Side-chain edits to an antibody Fv against a helix-turn-helix protein

The target was a helix-turn-helix domain-containing protein from Alicyclobacillaceae.

Target sequence: MTDELLDFKQAAEFLRVSDKVLMKLLQEENVPARKIGNQWRFSKQALINWIAEGNSRDYTKKMRDDT

Starting Fv, numbered sequentially along each chain: VH: QVQLQESGPGLVKPSETLSVTCTVSGGSIIARNAHWGWIRQPPGKGLEWIGSIFLFGDAKYNPSLKSRVTISVDTSKNQFSLKLSSVTAADTAVYYCARIRLVVVYTSKVEITTPMDHWGQGTLVTVSS VL: DIQMTQSPSTLSASVGDSVTITCRASQSVSSYLAWYQQKPGKAPKLLIYKASLLQSGVPSRFSGSGSGTEFTLTISSLQPDDFATYYCQQDYSSPWTFGQGTKLEIK

A model of the two together, with the target as the first chain:
Amino acid sequence: MTDELLDFKQAAEFLRVSDKVLMKLLQEENVPARKIGNQWRFSKQALINWIAEGNSRDYTKKMRDDT
Amino acid sequence: QVQLQESGPGLVKPSETLSVTCTVSGGSIIARNAHWGWIRQPPGKGLEWIGSIFLFGDAKYNPSLKSRVTISVDTSKNQFSLKLSSVTAADTAVYYCARIRLVVVYTSKVEITTPMDHWGQGTLVTVSS
Amino acid sequence: DIQMTQSPSTLSASVGDSVTITCRASQSVSSYLAWYQQKPGKAPKLLIYKASLLQSGVPSRFSGSGSGTEFTLTISSLQPDDFATYYCQQDYSSPWTFGQGTKLEIK
């Protein structure tokens, strides 16, 4: 299975976030990414997993506790 | 379960600033997989997206409201707020807050969609002398 | 801005009927379309997202289809609880926009 690599703009569009937010996430190491030279590259599969983990840790986990 | 509750003054005078606060319970406002939005509905009319806010105070606004709108976050209270300046009678509406969830959809082309999956009950704000 | 236009504006039907509501976008929104139900005095409730995916807890008599510029919401075997106003909404590009609504009334 071939993982798709996204550049910065493609990653922001995929995640549905602003460039400002993505840059801040990168600065705080809160998003999976790899820097090649002076350019960021993102594994699409890693981003999918990152969103899914956030659901179970941050929000989905809290919802289950409340129900 | 996540709950959203709007609060604020129900009456605002023309030319003043409308202010509404949404309190989120049952979940964290700083989640990486949710944006927090404001939507309004004038009485008897349709829905208009006002704007939304994400991590780090990053906000997007409907261009139709231009520079009159500000959305802000208070993480210590798990709240986000709407301010709309220079109001007129046209700004009379029910104001809803909503969670905009980032959802991964596993189709032939794996994509992220942003449904508004939880809404507050709404609060009517009337602009009147 | 992407305009969303619903038809019809008002629809009368009886319990047990099947109805279809149409939503048209002024330019392609791919499949980034959601449907909401709203009852008087209540907040909207998410029914369908990504054009055809049913939100958890929503009865299977609700279904959505379409892509690009034309979308439909179908409600089969109408129940008394289904008489409400329905809105489509595109989440393809900002600003996110709603259709003007379709009121489904009991005949």
């Amino acid at each position: 299975m071939t993982d798709e690599l996204l550049d910065f703009k493609q990653a922001a569009e995929f995640l549905r976030v602003s460039d400002k937010v993505l840059m801040k996430l990168l600065q705080e190491e809160n998003v999976p990414a790899r820097k090649i030279g002076n350019q960021w590259r993102f594994s699409k599969q890693a981003l999918i997993n990152w969103i899914a983990e956030g659901n179970s840790r941050d929000y989905t986990k809290k919802m289950r506790d409340d129900t | 379960q996540v709950q959203l509750q709007e609060s604020g003054p129900g009456l605002v005078k023309p030319s003043e600033t409308l202010s509404v606060t949404c309190t989120v319970s049952g979940g964290s406002i700083i989640a990486r997989n949710a944006h927090w939005g404001w939507i309004r509905q004038p009485p008897g009319k349709g829905l208009e997206w006002i704007g939304s806010i994400f991590l780090f105070g990053d906000a997007k606004y409907n261009p139709s409201l231009k520079s009159r709108v500000t959305i802000s976050v208070d993480t210590s209270k798990n709240q986000f707020s709407l301010k709309l300046s220079s109001v007129t009678a046209a700004d009379t509406a029910v104001y809803y807050c909503a969670r905009i969830r980032l959802v991964v959809v596993y189709t032939s082309k794996v994509e992220i969609t942003t449904p508004m999956d939880h809404w507050g009950q709404g609060t009517l704000v009337t602009v009147s002398s | 801005d992407i305009q969303m236009t619903q038809s019809p504006s008002t629809l009368s039907a009886s319990v047990g009927d099947s109805v279809t509501i149409t939503c048209r976008a002024s330019q392609s929104v791919s499949s980034y379309l959601a449907w909401y139900q709203q009852k008087p005095g209540k907040a909207p409730k998410l029914l369908i997202y990504k054009a055809s995916l049913l939100q958890s807890g929503v009865p299977s008599r609700f279904s959505g289809s379409g892509s690009g510029t034309e979308f439909t919401l179908t409600i089969s075997s109408l129940q008394p609880d289904d008489f409400a106003t329905y809105y489509c909404q595109q989440d393809y590009s900002s600003p996110w926009t709603f259709g003007q609504g379709t009121k489904l009334e009991i005949k």

All structures and binding effects were computed, not measured.

1. Heavy-chain D58→R + light-chain D91→P ranked lower than the starting design, which remained the incumbent. In CDR-H2, D58 had hydrogen-bonded to target S18 and lain against target V21, while the backbone of D91, in CDR-L3, had hydrogen-bonded to target R16. The variant could not be placed reliably. Arginine may have been repelled by nearby target K20, or proline may have distorted its loop.

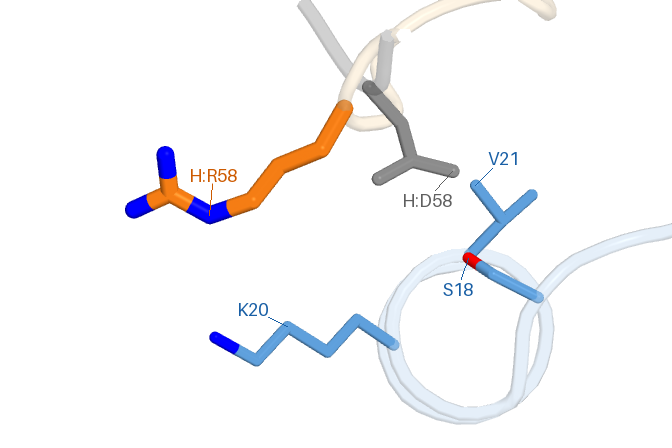
Heavy-chain D58→R near target S18, K20 and V21, with the old side chain gray, the new one orange and target residues blue. Throughout, dashed lines are the polar contacts of just the one model drawn; the description keeps to bonds found in a majority of the models.

2. Heavy-chain G27→Y + I112→Y reduced predicted binding. G27, in CDR-H1, had made no lasting contact, but I112, in CDR-H3, had nestled against target F14, L15 and R16 and made a backbone hydrogen bond to R16. No dependable complex emerged. That site may favor the shape of isoleucine, although replacing the flexible glycine could also have mattered.

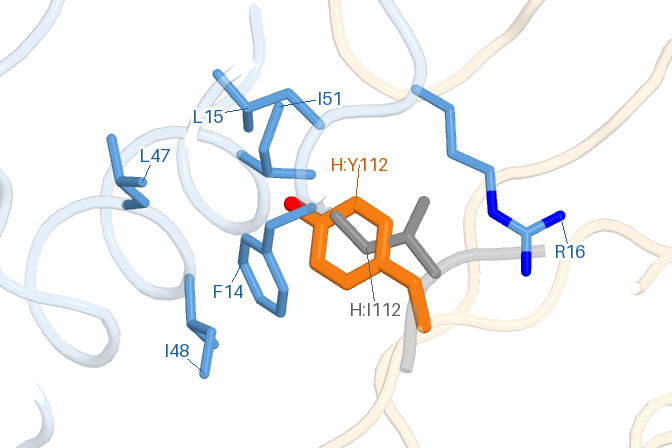
Heavy-chain I112→Y near target F14, L15 and R16.

3. Heavy-chain A31→I + light-chain Y32→N underperformed in silico. A31, in CDR-H1, had not engaged the target consistently, whereas the Y32 ring, in CDR-L1, had rested on target R16. The new binding mode was uncertain. Aromatic rings make good partners for arginine, so the smaller asparagine plausibly gave up useful packing.

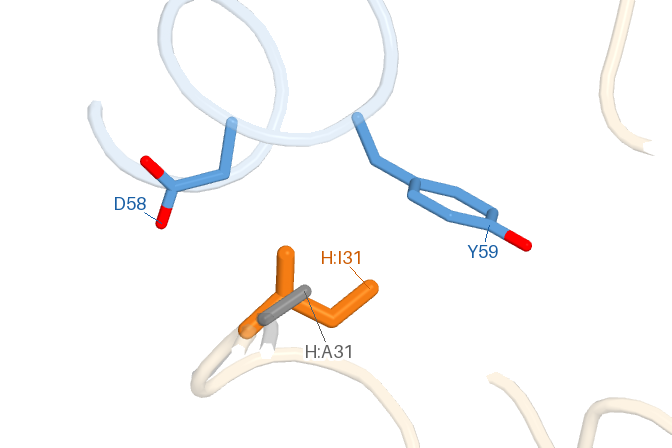
Heavy-chain A31→I, overlaid on the earlier pose, near target D58 and Y59.

4. Heavy-chain H35→F + G57→L was predicted to strengthen binding and became the incumbent. In CDR-H1, histidine had only grazed target R16, but phenylalanine packed against both R16 and V17. In CDR-H2, leucine covered target V21, K24 and L25, a helical surface that glycine had not reached.

The Fv shifted. Heavy-chain F56 left target K24 and L25, heavy-chain F54 traded target V21 for W50, and heavy-chain D58 gained a salt bridge to target K20. Added nonpolar packing and the new charge pair probably both helped.

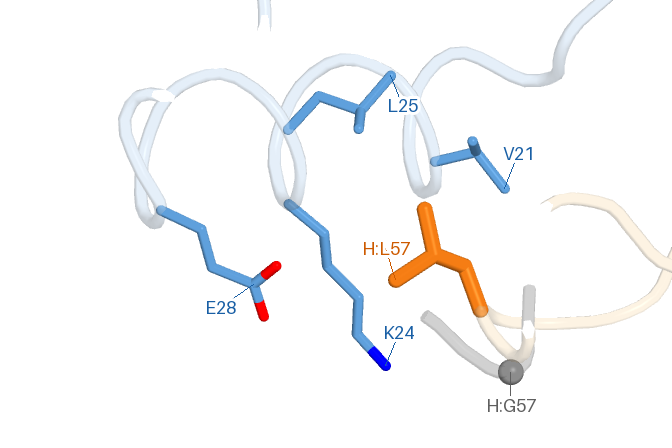
Heavy-chain G57→L near target V21, K24, L25 and E28, with the old binder overlaid on the new pose.

5. Heavy-chain K60→G + L102→D ranked far lower. K60, in CDR-H2, had leaned on target S18, and L102, in CDR-H3, had brushed target L15 and I51. The variant found no convincing placement. Glycine removed a packing side chain, and aspartate would probably have been costly to bury beside those hydrophobic residues.

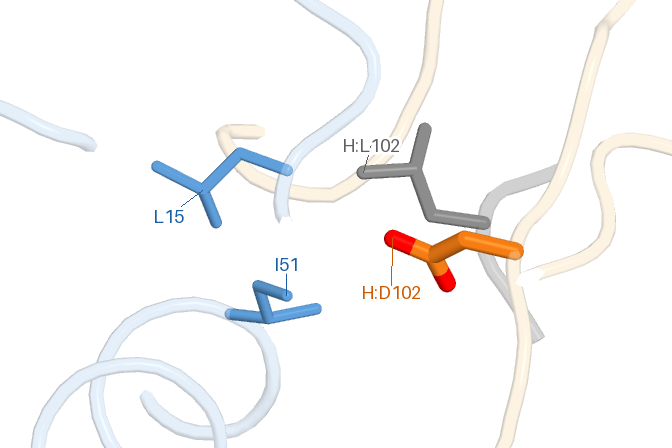
Heavy-chain L102→D, overlaid on the earlier pose, near target L15 and I51.

6. With heavy-chain I112→V + light-chain Y32→S, predicted binding was sharply reduced. I112 had packed against target F14 and R16, and Y32 against R16. Both replacements were smaller, and the resulting complex was too uncertain to interpret. Together with designs 2 and 3, this suggested a need for close fit around R16, though neither position was tested alone.

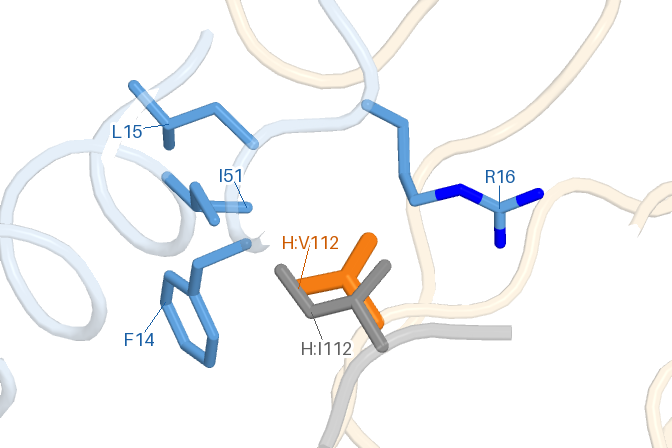
Heavy-chain I112→V near target F14, L15, R16 and I51.

7. Heavy-chain T113→V + M116→I outperformed the incumbent in silico and replaced it. Both positions lay in CDR-H3. Residue 113 only skimmed target R16 before and after, and residue 116 stayed clear of the target. The contacts did not explain the gain; the branched hydrophobic side chains may have helped support the loop.

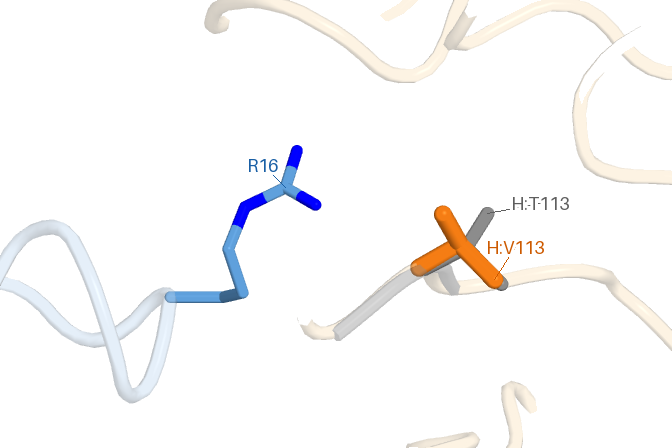
Heavy-chain T113→V beside target R16, with the old binder overlaid on the new pose.

8. Heavy-chain F35→H + V113→T, which restored two starting residues, was predicted to weaken binding. Histidine made only glancing contact with target R16 and V17, where phenylalanine had packed firmly, while position 113 remained marginal. Heavy-chain L102 gained packing on R16, and heavy-chain R32 replaced N33 in packing on target N55. The lost phenylalanine packing was the likelier cause, although the threonine may have contributed.

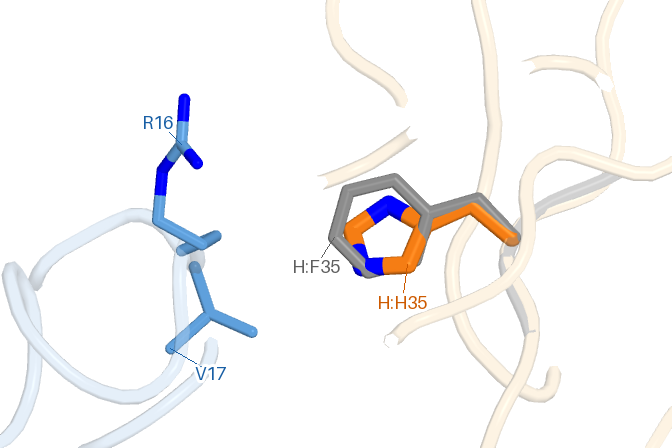
Heavy-chain F35→H near target R16 and V17, with the old binder overlaid on the new pose.

9. Heavy-chain L102→S + T114→D was predicted to bind much more weakly. Within CDR-H3, L102 had lightly touched target L15 and I51, and T114 had packed on target R16. Although aspartate could in principle pair with that arginine, no trustworthy pose resulted. The polar replacements may have disrupted the fit or shape of the loop.

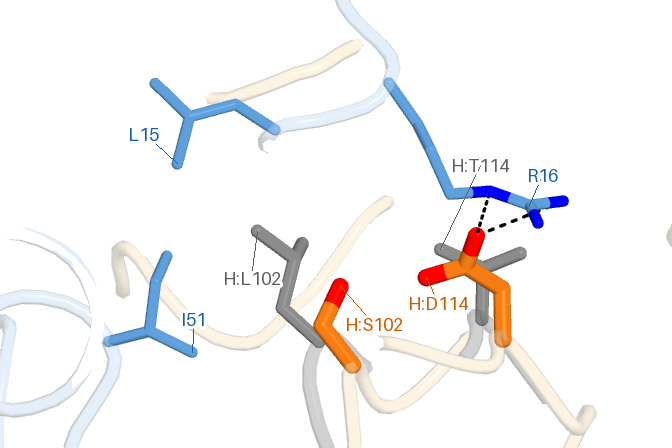
Heavy-chain L102→S + T114→D near target L15, R16 and I51.

10. Heavy-chain L102→F + T114→P also ranked far lower, and its position on the target was unresolved. Phenylalanine kept position 102 nonpolar but added bulk beside target L15 and I51, while proline constrained the backbone next to target R16. Hydrophobicity alone was apparently insufficient, though the proline could have accounted for the loss.

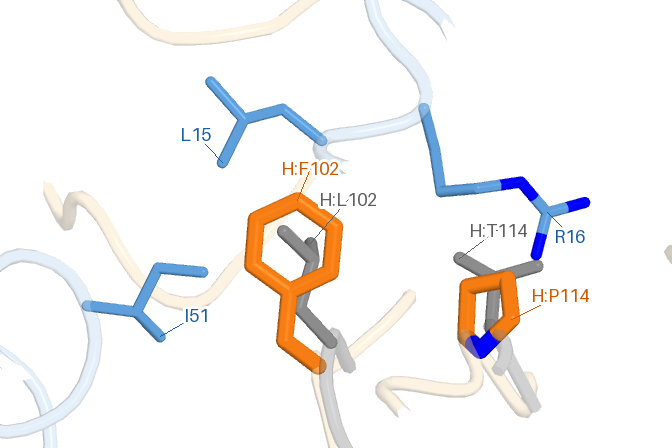
Heavy-chain L102→F + T114→P, overlaid on the earlier pose, near target L15, R16 and I51.

11. Light-chain D91→L + W96→Y improved predicted binding, and both CDR-L3 edits were carried forward. Position 91 kept its hydrogen bond to target R16, since that bond used the backbone and needed no acidic side chain. Tyrosine, like tryptophan, scarcely reached R16, and heavy-chain I112 lost its backbone hydrogen bond to it. Nothing in these contacts accounted for the improvement.

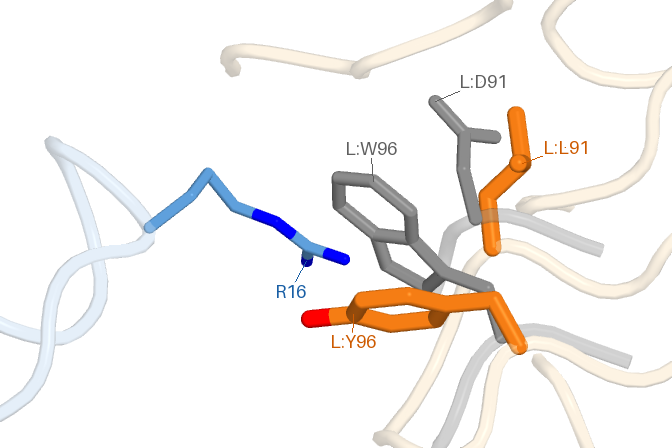
Light-chain D91→L + W96→Y around target R16.

12. Heavy-chain L57→V + V110→W underperformed by a wide margin in silico. L57 had spanned target V21, K24 and L25, and the backbone of V110, in CDR-H3, had hydrogen-bonded to target K44. The prediction settled on no clear arrangement. Valine may have been too short for the first site, or tryptophan too large for the second.

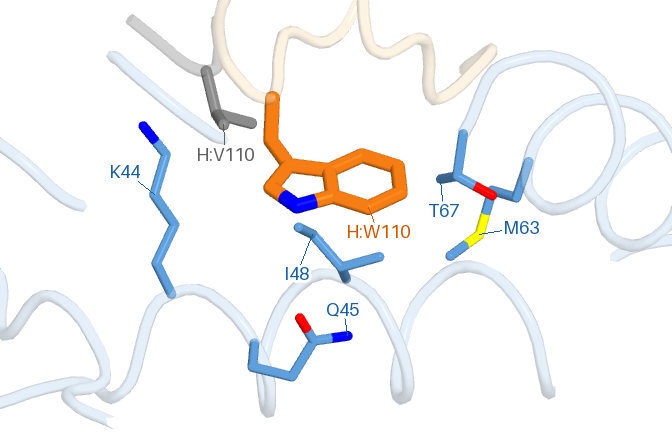
Heavy-chain V110→W near target K44, Q45 and I48.

13. Heavy-chain I30→L + F56→S ranked higher and became the incumbent. Position 30, in CDR-H1, made no persistent contact with either side chain. F56, in CDR-H2, had by now retained only a slight touch on target E28, and serine gave that up. Heavy-chain D58, however, gained packing on target K24. Removing an underused ring may have let the loop settle closer to the helix.

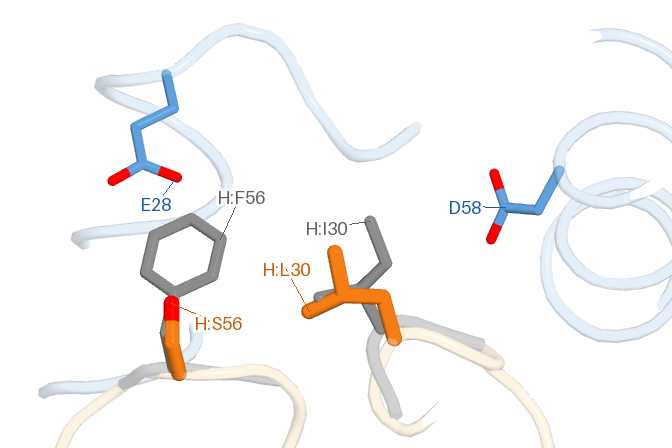
Heavy-chain I30→L + F56→S, with target E28 and D58 shown.

14. Predicted binding fell with heavy-chain V104→L + light-chain L91→W. Position 104, in CDR-H3, still packed on target I48, and position 91 kept its backbone bond to target R16. However, R16 lost its packing with light-chain Y32 and its hydrogen bonds with heavy-chain K60 and light-chain Y92. The bulky tryptophan may have displaced these partners.

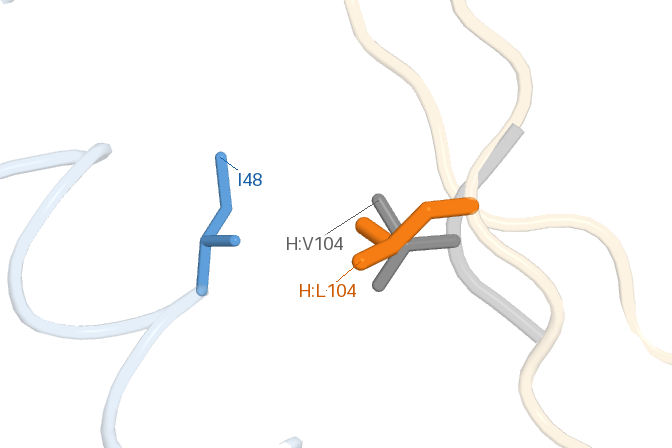
Heavy-chain V104→L beside target I48.

15. Heavy-chain A31→V + Y106→F left predicted binding essentially unchanged, so the incumbent was kept. Faint contacts of A31 with target N55 and of Y106, in CDR-H3, with target I48 disappeared. Heavy-chain F54 and L55 gained packing on target L25 and E29, respectively, while heavy-chain D58 lost its packing on target K24. These changes apparently balanced out.

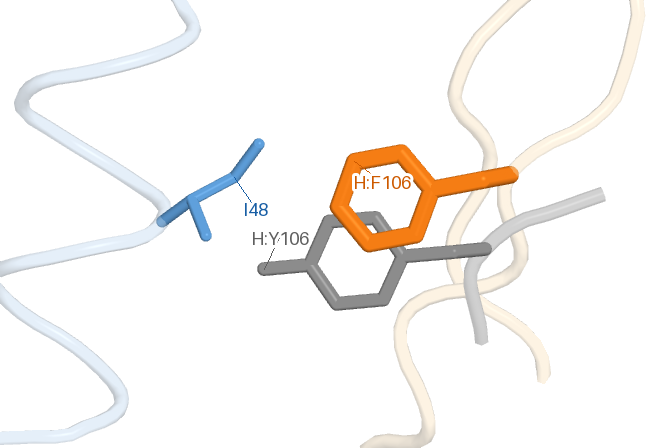
Heavy-chain Y106→F near target I48.

16. Heavy-chain R32→W + N33→L was predicted to weaken binding greatly. In CDR-H1, R32 had hydrogen-bonded to the backbone of target W50 and packed on W50, I51 and G54, while N33 had hydrogen-bonded to target N55. Tryptophan made no stable contact, and leucine took over the arginine's packing without either hydrogen bond. Heavy-chain F35 also lost its packing on target R16. New nonpolar contacts elsewhere apparently could not compensate.

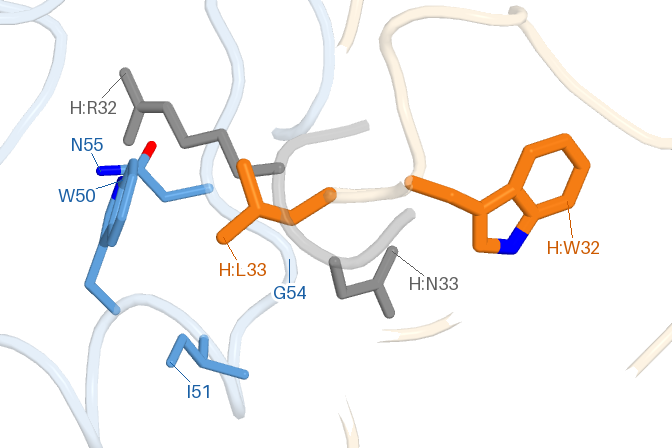
Heavy-chain R32→W + N33→L near target W50, I51, G54 and N55, with the old binder overlaid on the new pose.

17. Heavy-chain R32→D + L102→F ranked far lower and yielded no credible complex. R32 had sat near the like charge of target R57, so an acid might have seemed suitable. Aspartate, however, lacked arginine's reach and could not donate its hydrogen bond to target W50. Phenylalanine beside target L15 and I51, also present in design 10, may have shared the blame.

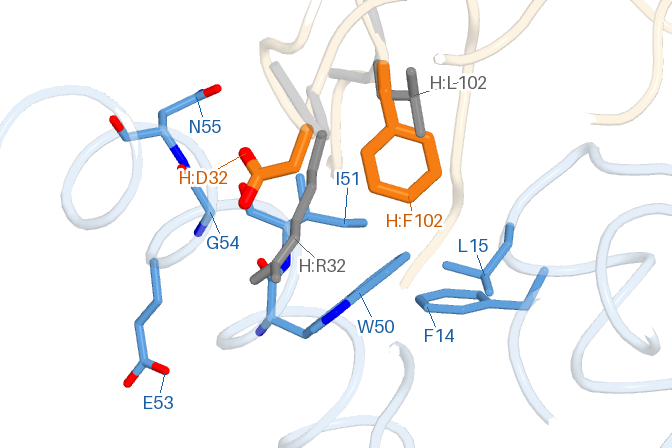
Heavy-chain R32→D + L102→F, overlaid on the earlier pose, near target L15, W50, I51 and G54.

Design 13 was the best overall, ranking far higher than the start with a confidently predicted interface. It carried heavy-chain I30→L + H35→F + F56→S + G57→L + T113→V + M116→I and light-chain D91→L + W96→Y.

Final sequence: VH: QVQLQESGPGLVKPSETLSVTCTVSGGSILARNAFWGWIRQPPGKGLEWIGSIFLSLDAKYNPSLKSRVTISVDTSKNQFSLKLSSVTAADTAVYYCARIRLVVVYTSKVEIVTPIDHWGQGTLVTVSS VL: DIQMTQSPSTLSASVGDSVTITCRASQSVSSYLAWYQQKPGKAPKLLIYKASLLQSGVPSRFSGSGSGTEFTLTISSLQPDDFATYYCQQLYSSPYTFGQGTKLEIK

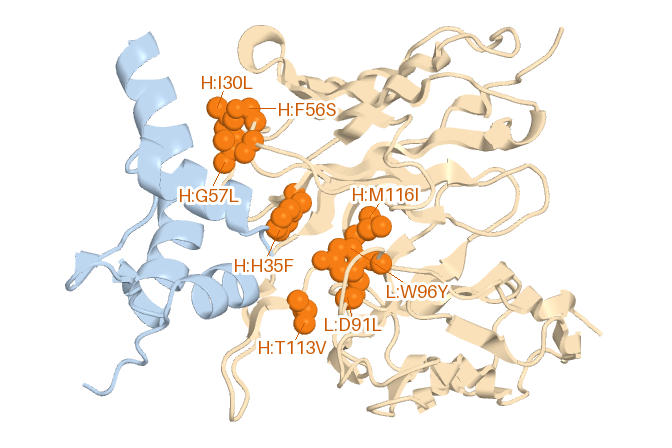
The final complex, with the target pale blue, the binder pale orange and side chains that differ from the start as orange spheres.

The predictions favored a close-fitting enclosure for target R16, with packing from heavy-chain F35, I112 and T114 and light-chain Y32, and hydrogen bonds from heavy-chain K60 and the backbones of light-chain L91 and Y92. On the neighboring helix, they favored leucine at heavy-chain 57 over target V21, K24 and L25, and an acid at 58 to form salt bridges with target K20 and K24.

Elsewhere, the preferred designs kept the hydrogen-bonding heavy-chain R32 and N33 against target W50 and N55, the aromatic F54 against target V17 and W50, and the compact V104 and V110 against target I48 and K44.

Because edits came in pairs, individual preferences remained inferences. The predictions argued against shrinking or crowding the residues around target R16, introducing proline beside it, replacing heavy-chain L102 with polar or aromatic residues, and trading the CDR-H1 hydrogen bonds for hydrophobic bulk.